# Substitutions in an antibody against a YdeI/OmpD-associated protein

The surface this antibody Fv covers is largely helical. One stretch presents a tryptophan, a valine and small polar residues among charged ones, while another sets an alanine and a cysteine beside a row of acidic side chains. The target is the protein annotated as Bacteriocin-protection, YdeI or OmpD-Associated. All structures and changes in binding described here are computed, not measured.

Target sequence: MALRRDINPMPDWIRSELVSRGVLAAYEARPDYQRNDYLGWIERAKRAETRCKRLDQMLEELERGGVYMRMAWKG

Starting antibody: VH: QITLKESGPTLVKPTQTLTLTCSFSGFSLDGYGIKLGWIRQPPGKALEWLALIERKDRKRHTTSLKTRLTISKDTSKNQVVLTMTNMDPVDTATYYCARMVAPVLQDADNSDIWGQGTTVTVSS VL: ELVLTQPPSVSAAPGQKVTISCSGSSSLIELLPVSWYQQLPGTAPKLLIYDNNKRPSGIPDRFSGSKSGTSATLGITGLQTGDEADYYCGTGATSDNPGVFGGGTELTVL

Predicted starting complex, target first:
Amino acid sequence: MALRRDINPMPDWIRSELVSRGVLAAYEARPDYQRNDYLGWIERAKRAETRCKRLDQMLEELERGGVYMRMAWKG
Amino acid sequence: QITLKESGPTLVKPTQTLTLTCSFSGFSLDGYGIKLGWIRQPPGKALEWLALIERKDRKRHTTSLKTRLTISKDTSKNQVVLTMTNMDPVDTATYYCARMVAPVLQDADNSDIWGQGTTVTVSS
Amino acid sequence: ELVLTQPPSVSAAPGQKVTISCSGSSSLIELLPVSWYQQLPGTAPKLLIYDNNKRPSGIPDRFSGSKSGTSATLGITGLQTGDEADYYCGTGATSDNPGVFGGGTELTVL
Repeated sequence: MALRRDINPMPDWIRSELVSRGVLAAYEARPDYQRNDYLGWIERAKRAETRCKRLDQMLEELERGGVYMRMAWKG
Repeated sequence: QITLKESGPTLVKPTQTLTLTCSFSGFSLDGYGIKLGWIRQPPGKALEWLALIERKDRKRHTTSLKTRLTISKDTSKNQVVLTMTNMDPVDTATYYCARMVAPVLQDADNSDIWGQGTTVTVSS
Repeated sequence: ELVLTQPPSVSAAPGQKVTISCSGSSSLIELLPVSWYQQLPGTAPKLLIYDNNKRPSGIPDRFSGSKSGTSATLGITGLQTGDEADYYCGTGATSDNPGVFGGGTELTVL
């Protein structure tokens, strides 16, 4: 890890959506880099609509499995 | 600017199928973070969720009523339709359409909105 | 268990403060945002508090919300006779259900 903290704490609003969609366990089973990068990617969006779109992509990938950022991934 | 209006019969006989329509304007159900659903309230009793629908035709139904409920959307008409089969006098209630907004989209001026409701009596 | 528990009634005099509790499982209260709705007699419910403690435009700051652990609380200060209503807590959709409401609390202003 870099000398500064690179791991983002999960925002309450994202955790709520993971719970509501039933994919919190699937998220927690992902490698640390995927979890942290998902959160950073979602939060970097400047518009709330884009954050919501990115969240929805993460949720869909977690539901489907075997996909990370639209690319095949073997878990 | 956002509107929701419930329509349908006010009187239904037992065993009949109830069909309720929510006509809306000012938003799209294909938008991210938007859900539209149905809630009912029997006279003098608590609010009860029935069903909701969101983008990509994702749906949820209250488990105890799932076999009796169908929710569907017609994006060309800006309508969401609820059907409930085998109506019984205990289903007498006010039925509300409601639009729910994901927390990331909510702010002081953009939050959950309810229609005025429509009262349905189930009686012989 | 998809149950939110509220007291069936509360009462207080005009000008006073009242709180209404909402308790449930951690899968409801702790992990999902809590909303509060006011239902005046003969009217549709109106959103009063969203995301645990935030107010929509037009809701005065004498209405407040908080959440700790598996309990959420609606606070109302400076009670007015126009506050007589039923109050419901609720959480959003779960994986299996569209949402959950509490049983409601009838507020009487004496």

Numbering is sequential along each chain and follows no antibody scheme. Antibody residues are labelled heavy or light. Each round alters the parent sequence, meaning the best design so far, and is judged against it.

## Round 1: heavy p.Ala102Val

Heavy Ala102, in CDR-H3, only grazes target Glu17 and Cys52. What p.Ala102Val does, basically, is leave predicted binding as it was. Valine rests against target Glu17, but its extra bulk seems to add little, and alanine stays.

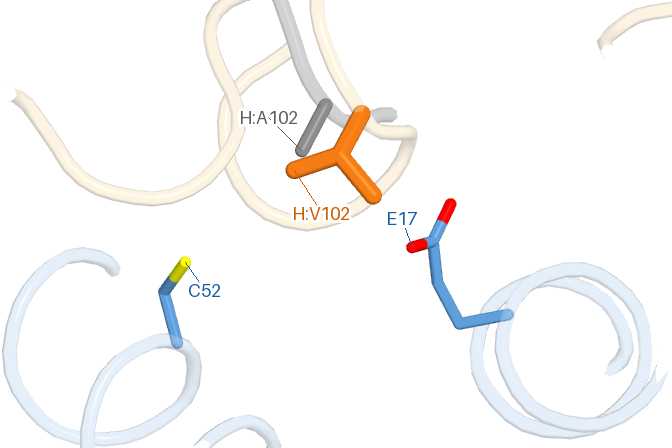
Heavy p.Ala102Val beside target Glu17 and Cys52, with the old side chain gray, the new one orange and target residues blue. In every panel, a dashed line is a polar contact in that particular model; the discussion ignores those that don't recur across predictions.

## Round 2: light p.Leu31Asp

Light Leu31, in CDR-L1, lies against target Val19 and has a backbone hydrogen bond to target Ser16. On this prediction, p.Leu31Asp would make binding no different. Aspartate trades those contacts for a salt bridge with target Arg15, perhaps an even exchange. Leucine is retained.

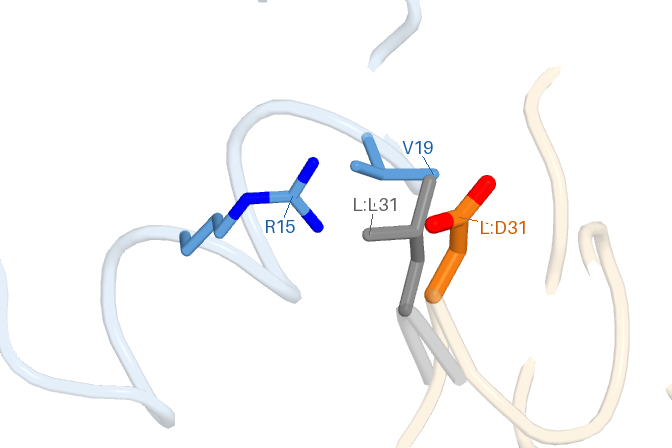
Light p.Leu31Asp with target Arg15 and Val19.

## Round 3: heavy p.Pro103Phe

Heavy Pro103, in CDR-H3, just reaches target Glu17. With p.Pro103Phe, the antibody's modelled hold on the target is essentially unchanged. Phenylalanine meets target Ser16 and Glu17 and adds a backbone hydrogen bond to the latter. The contacts do not explain why this brings no gain, and proline stays.

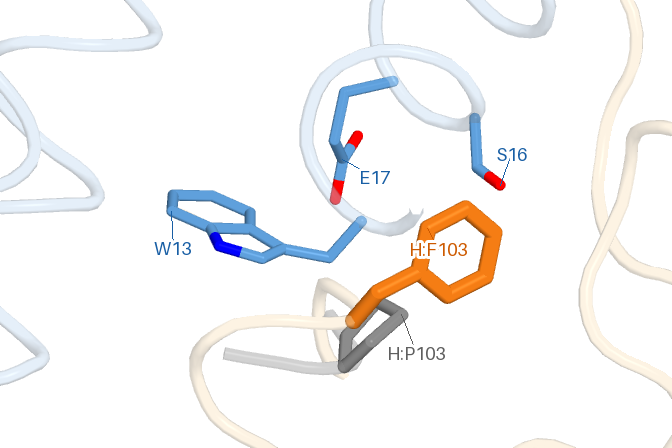
Heavy p.Pro103Phe with target Trp13, Ser16 and Glu17.

## Round 4: heavy p.Arg58Asp

Heavy Arg58, in CDR-H2, forms a salt bridge with target Glu63 while pressing against the similarly charged target Arg21. The p.Arg58Asp variant is predicted to bind the target worse and is dropped.

Aspartate pairs with target Arg21 but gives up Glu63. Although contacts appear elsewhere, heavy Arg55 loses its bridge to target Glu60, and light chain hydrogen bonds to target Ser16 and Ser20 disappear. Relieving a local repulsion apparently costs more across the interface than it returns.

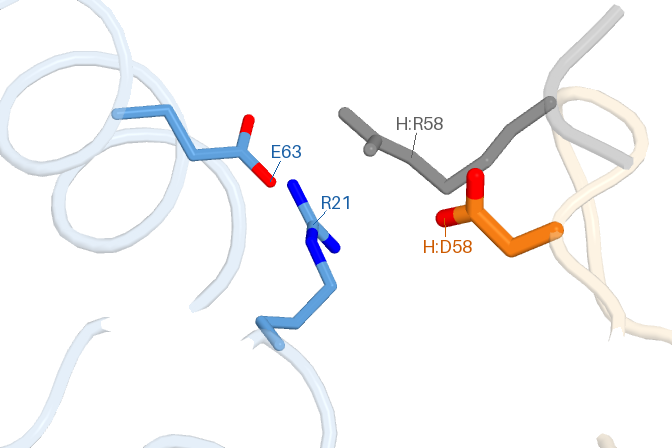
Heavy p.Arg58Asp with target Arg21 and Glu63.

## Round 5: heavy p.Ala102Leu and light p.Ala93Asn

Heavy Ala102 has marginal contact with target Glu17 and Cys52, and light Ala93, in CDR-L3, makes a backbone hydrogen bond to target Ser20. According to the prediction, the variant with heavy p.Ala102Leu and light p.Ala93Asn binds better than the parent sequence. Both substitutions are carried forward.

Leucine settles against target Glu17, while asparagine only brushes target Ser20. Leucine may fill space that alanine and valine leave open, but neither substitution is tested alone, so the credit belongs to the pair.

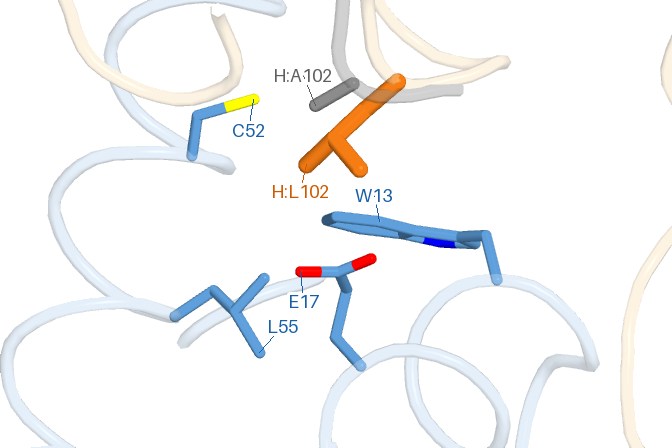
Heavy p.Ala102Leu with target Trp13, Glu17, Cys52 and Leu55.

## Round 6: light p.Leu32Ile

Light Leu32, in CDR-L1, now touches target Ser16 and Val19. Note that p.Leu32Ile leaves predicted affinity as is. Isoleucine keeps only the Ser16 contact, a loss possibly offset by new heavy chain contacts with target Trp13, Ser20 and Ala48. The parent sequence stands.

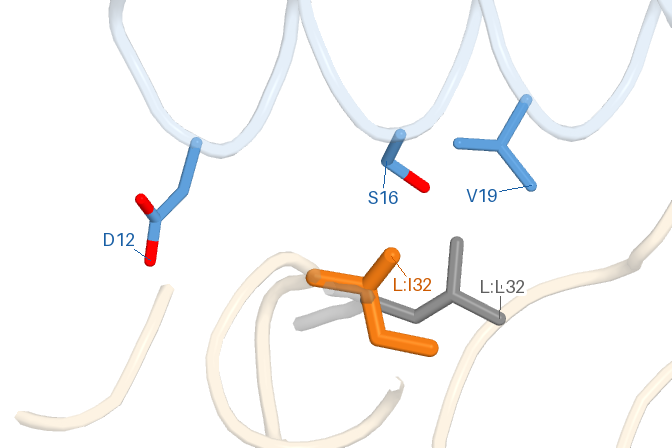
Light p.Leu32Ile with target Asp12, Ser16 and Val19.

## Round 7: heavy p.Tyr32Phe

Heavy Tyr32, in CDR-H1, lies across target Cys52, Lys53 and Asp56. In effect, p.Tyr32Phe leaves computed binding where it was. Phenylalanine covers the same residues, which suggests that the ring matters more than its hydroxyl. Tyrosine remains.

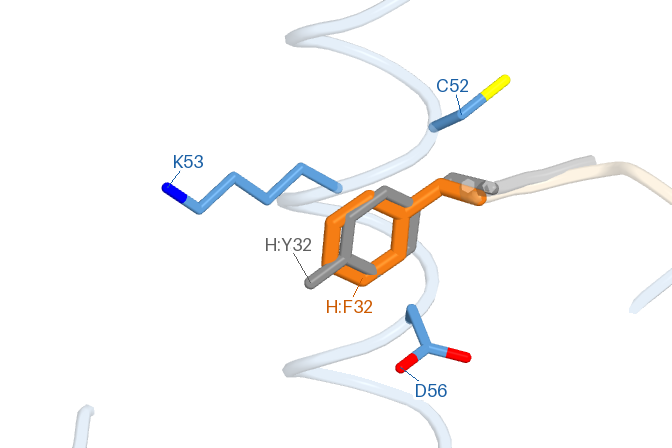
Heavy p.Tyr32Phe with target Cys52, Lys53 and Asp56.

## Round 8: heavy p.Tyr32Val and heavy p.Arg58Trp

Heavy Tyr32 covers target Cys52, Lys53 and Asp56, while heavy Arg58 contacts target Arg21 and Glu63. On this prediction, p.Tyr32Val with p.Arg58Trp would make binding weaker, so neither is kept.

The shorter valine no longer reaches target Lys53. Tryptophan still leans on target Arg21 but, being uncharged, forms no salt bridge with Glu63. Either loss, or both, could be responsible.

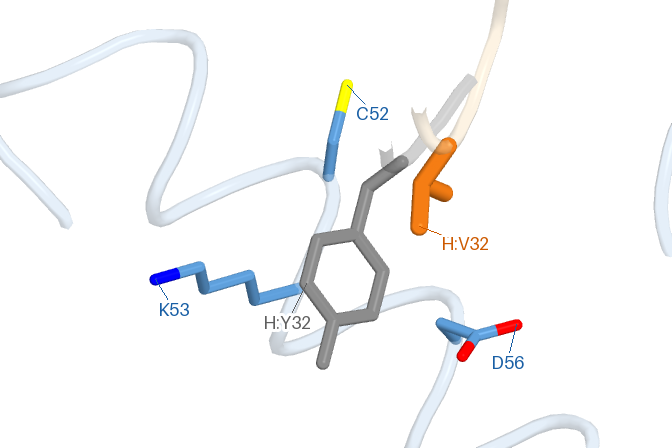
Heavy p.Tyr32Val with target Cys52, Lys53 and Asp56.

## Round 9: heavy p.Leu102Ile

Heavy Leu102 rests on target Glu17. With p.Leu102Ile, the predicted hold on the target is about the same. Isoleucine preserves that contact, while heavy Tyr32 exchanges target Lys53 for Glu17 and Leu55. The site seems to tolerate either branching pattern at this size, and leucine stays.

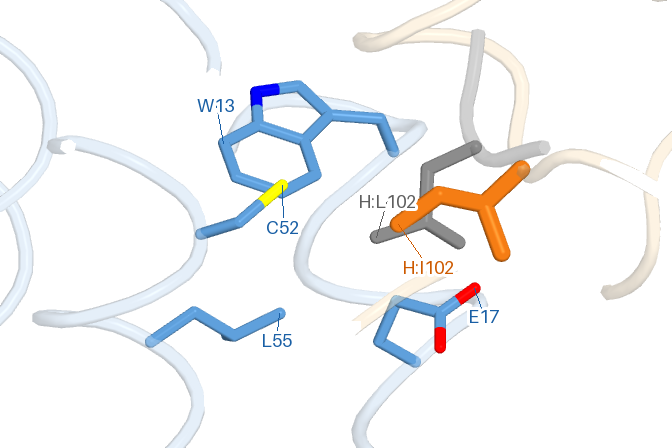
Heavy p.Leu102Ile with target Trp13, Glu17, Cys52 and Leu55.

## Round 10: heavy p.Val104Pro

Heavy Val104, in CDR-H3, sits against target Trp13. The p.Val104Pro variant is predicted to bind the target better and becomes the parent sequence.

Proline touches target Ala48 and Cys52 as well as Trp13, and heavy Leu102 now also meets target Cys52. Proline's compact ring restricts the backbone, which may hold the loop in a shape suited to this nonpolar patch.

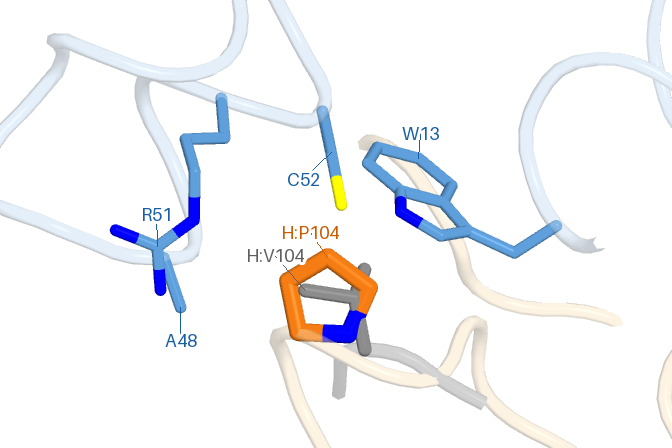
Heavy p.Val104Pro with target Trp13, Ala48, Arg51 and Cys52.

## Round 11: heavy p.Arg55Lys

Heavy Arg55, in CDR-H2, forms salt bridges with target Asp56 and Glu60. According to the prediction, the p.Arg55Lys variant binds no differently from the parent sequence. Lysine bridges only to Asp56, but heavy Arg58 picks up both target residues, so a neighbouring positive charge appears to compensate. Arginine is retained.

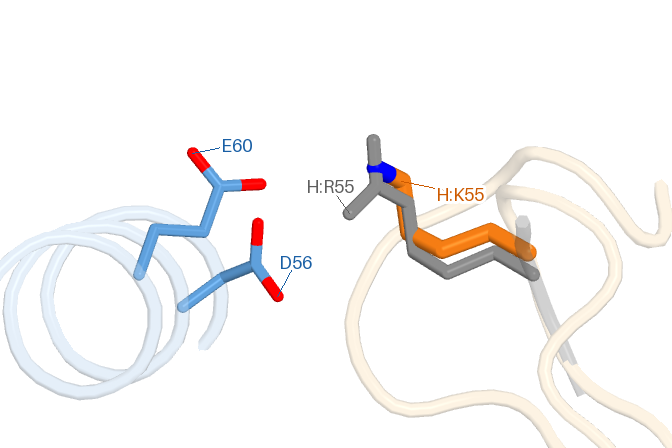
Heavy p.Arg55Lys with target Asp56 and Glu60.

## Round 12: heavy p.Tyr32Arg and light p.Thr94Ser

Heavy Tyr32 spans target Cys52, Lys53 and Asp56, whereas light Thr94, in CDR-L3, skims target Ser20. Note that heavy p.Tyr32Arg with light p.Thr94Ser greatly weakens predicted affinity. The pair is discarded.

Arginine makes only glancing contact with target Glu49 and Cys52, as does serine with target Val19 and Ser20. Heavy Leu102 parts from target Trp13 and Cys52, and heavy Arg55 from target Glu60. Losing the flat aromatic face is a plausible cause, though the serine's share cannot be separated.

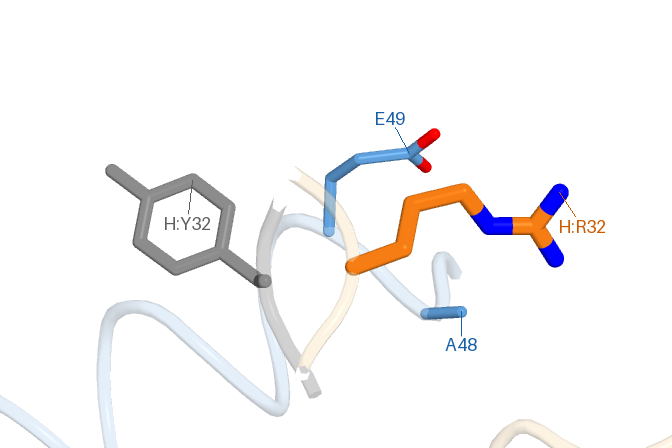
Heavy p.Tyr32Arg with target Ala48 and Glu49, the old binder superimposed on the new pose.

## Round 13: heavy p.Pro104Leu

Heavy Pro104 contacts target Trp13, Ala48 and Cys52. What p.Pro104Leu does is reduce predicted binding, so proline stays. Leucine keeps those partners and adds target Arg51, but among other shifts, heavy Lys35 loses its salt bridge to target Glu17. Loop shape may count for more here than reach.

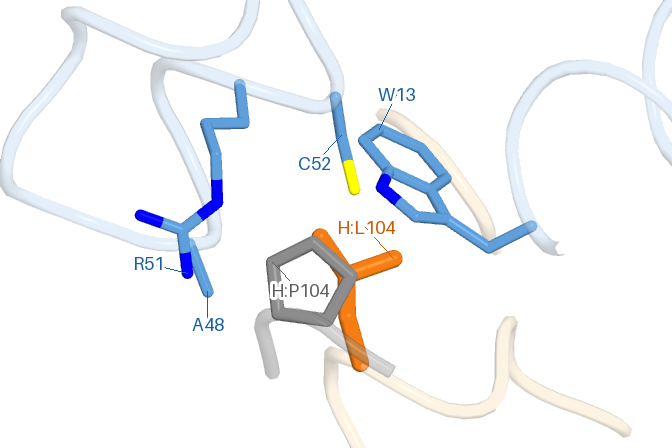
Heavy p.Pro104Leu with target Trp13, Ala48, Arg51 and Cys52.

## Round 14: light p.Ser95Pro

Light Ser95, in CDR-L3, now lies just within reach of target Val19 and Ser20. On this prediction, p.Ser95Pro would make no real difference to binding. Proline fits against target Ser20 and light Leu32 regains target Val19, but light Leu31 lets go of target Arg15. These changes may cancel, and serine remains.

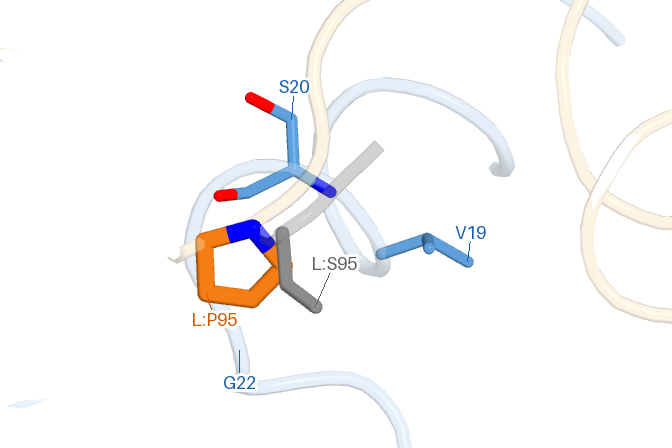
Light p.Ser95Pro with target Val19, Ser20 and Gly22.

## Round 15: light p.Pro33Thr

Light Pro33, in CDR-L1, touches target Asp12, Trp13 and Ser16. With p.Pro33Thr, the antibody's predicted hold tightens, and the substitution joins the parent sequence.

Threonine stays against target Asp12 and Ser16 and gains a backbone hydrogen bond to Ser16. Some heavy chain contacts are lost, but light Leu31 and Leu32 close on target Val19, and light Asn93 hydrogen-bonds to target Ser20. Unlike proline, threonine has a backbone NH and more freedom to turn, either of which may help the loop settle along the helix.

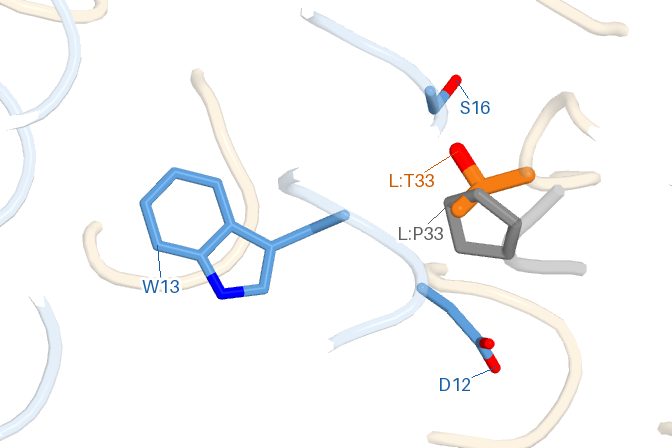
Light p.Pro33Thr with target Asp12, Trp13 and Ser16.

## Round 16: heavy p.Lys56Tyr

Heavy Lys56, in CDR-H2, forms a salt bridge with target Glu60. The p.Lys56Tyr variant is expected to bind about as well, and lysine stays. Tyrosine scarcely reaches target Asp56, and heavy Arg55 also loses its bridges to target Asp56 and Glu60. The contacts do not explain why these losses carry no penalty.

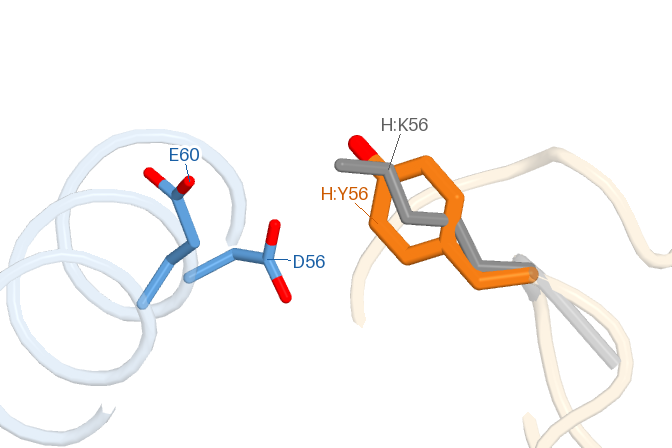
Heavy p.Lys56Tyr with target Asp56 and Glu60.

## Round 17: heavy p.Pro104Tyr

Heavy Pro104 still sits among target Trp13, Ala48 and Cys52. According to the prediction, the p.Pro104Tyr variant binds worse than the parent sequence, so it is set aside. Tyrosine touches target Trp13 and Arg51 but leaves Ala48 and Cys52. As with leucine, a larger side chain seems a poor replacement for proline's compact fit.

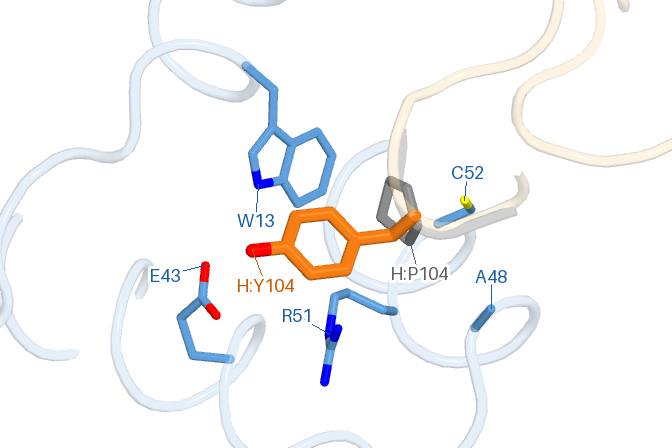
Heavy p.Pro104Tyr with target Trp13, Glu43, Ala48, Arg51 and Cys52.

## The resulting antibody

The best design is that of round 15, carrying heavy p.Ala102Leu and p.Val104Pro with light p.Pro33Thr and p.Ala93Asn. It is predicted to bind far better than the starting antibody, and its interface is modelled with confidence.

Final sequence: VH: QITLKESGPTLVKPTQTLTLTCSFSGFSLDGYGIKLGWIRQPPGKALEWLALIERKDRKRHTTSLKTRLTISKDTSKNQVVLTMTNMDPVDTATYYCARMVLPPLQDADNSDIWGQGTTVTVSS VL: ELVLTQPPSVSAAPGQKVTISCSGSSSLIELLTVSWYQQLPGTAPKLLIYDNNKRPSGIPDRFSGSKSGTSATLGITGLQTGDEADYYCGTGNTSDNPGVFGGGTELTVL

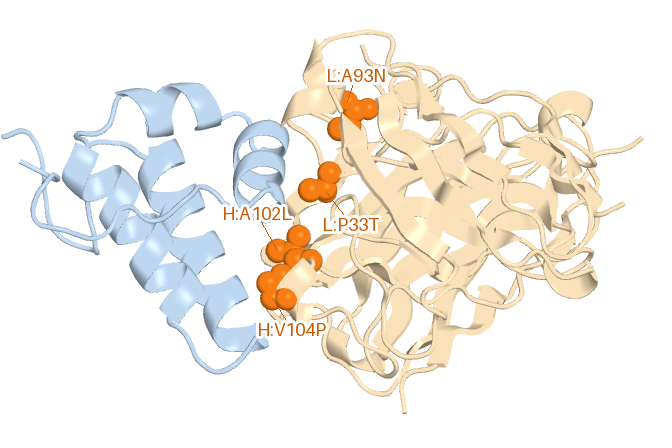
The whole final complex, with the target pale blue, the antibody pale orange and side chains that differ from the start as orange spheres.

## What this target wants from a binder

The predictions favor nonpolar CDR-H3 side chains over target Trp13, Ala48 and Cys52. Heavy position 104 does best with proline, ahead of valine, leucine and tyrosine. Heavy 102 takes leucine or isoleucine about equally, although the gain is seen only alongside light Asn93. Next to this patch, an aromatic ring at heavy 32, tyrosine or phenylalanine, covers target Cys52, Lys53 and Asp56.

Along target Ser16, Val19 and Ser20, the predictions favor backbone hydrogen bonds from the light chain, with threonine preferred to proline at light 33. Positive CDR-H2 residues face target Asp56, Glu60 and Glu63. Of these, heavy Arg58 is best kept, while heavy 55 tolerates lysine and heavy 56 tyrosine.

The changes to avoid, on these predictions, are reversing the charge at heavy 58, adding bulk at heavy 104 and probably removing the ring at heavy 32, a warning that rests on paired substitutions alone.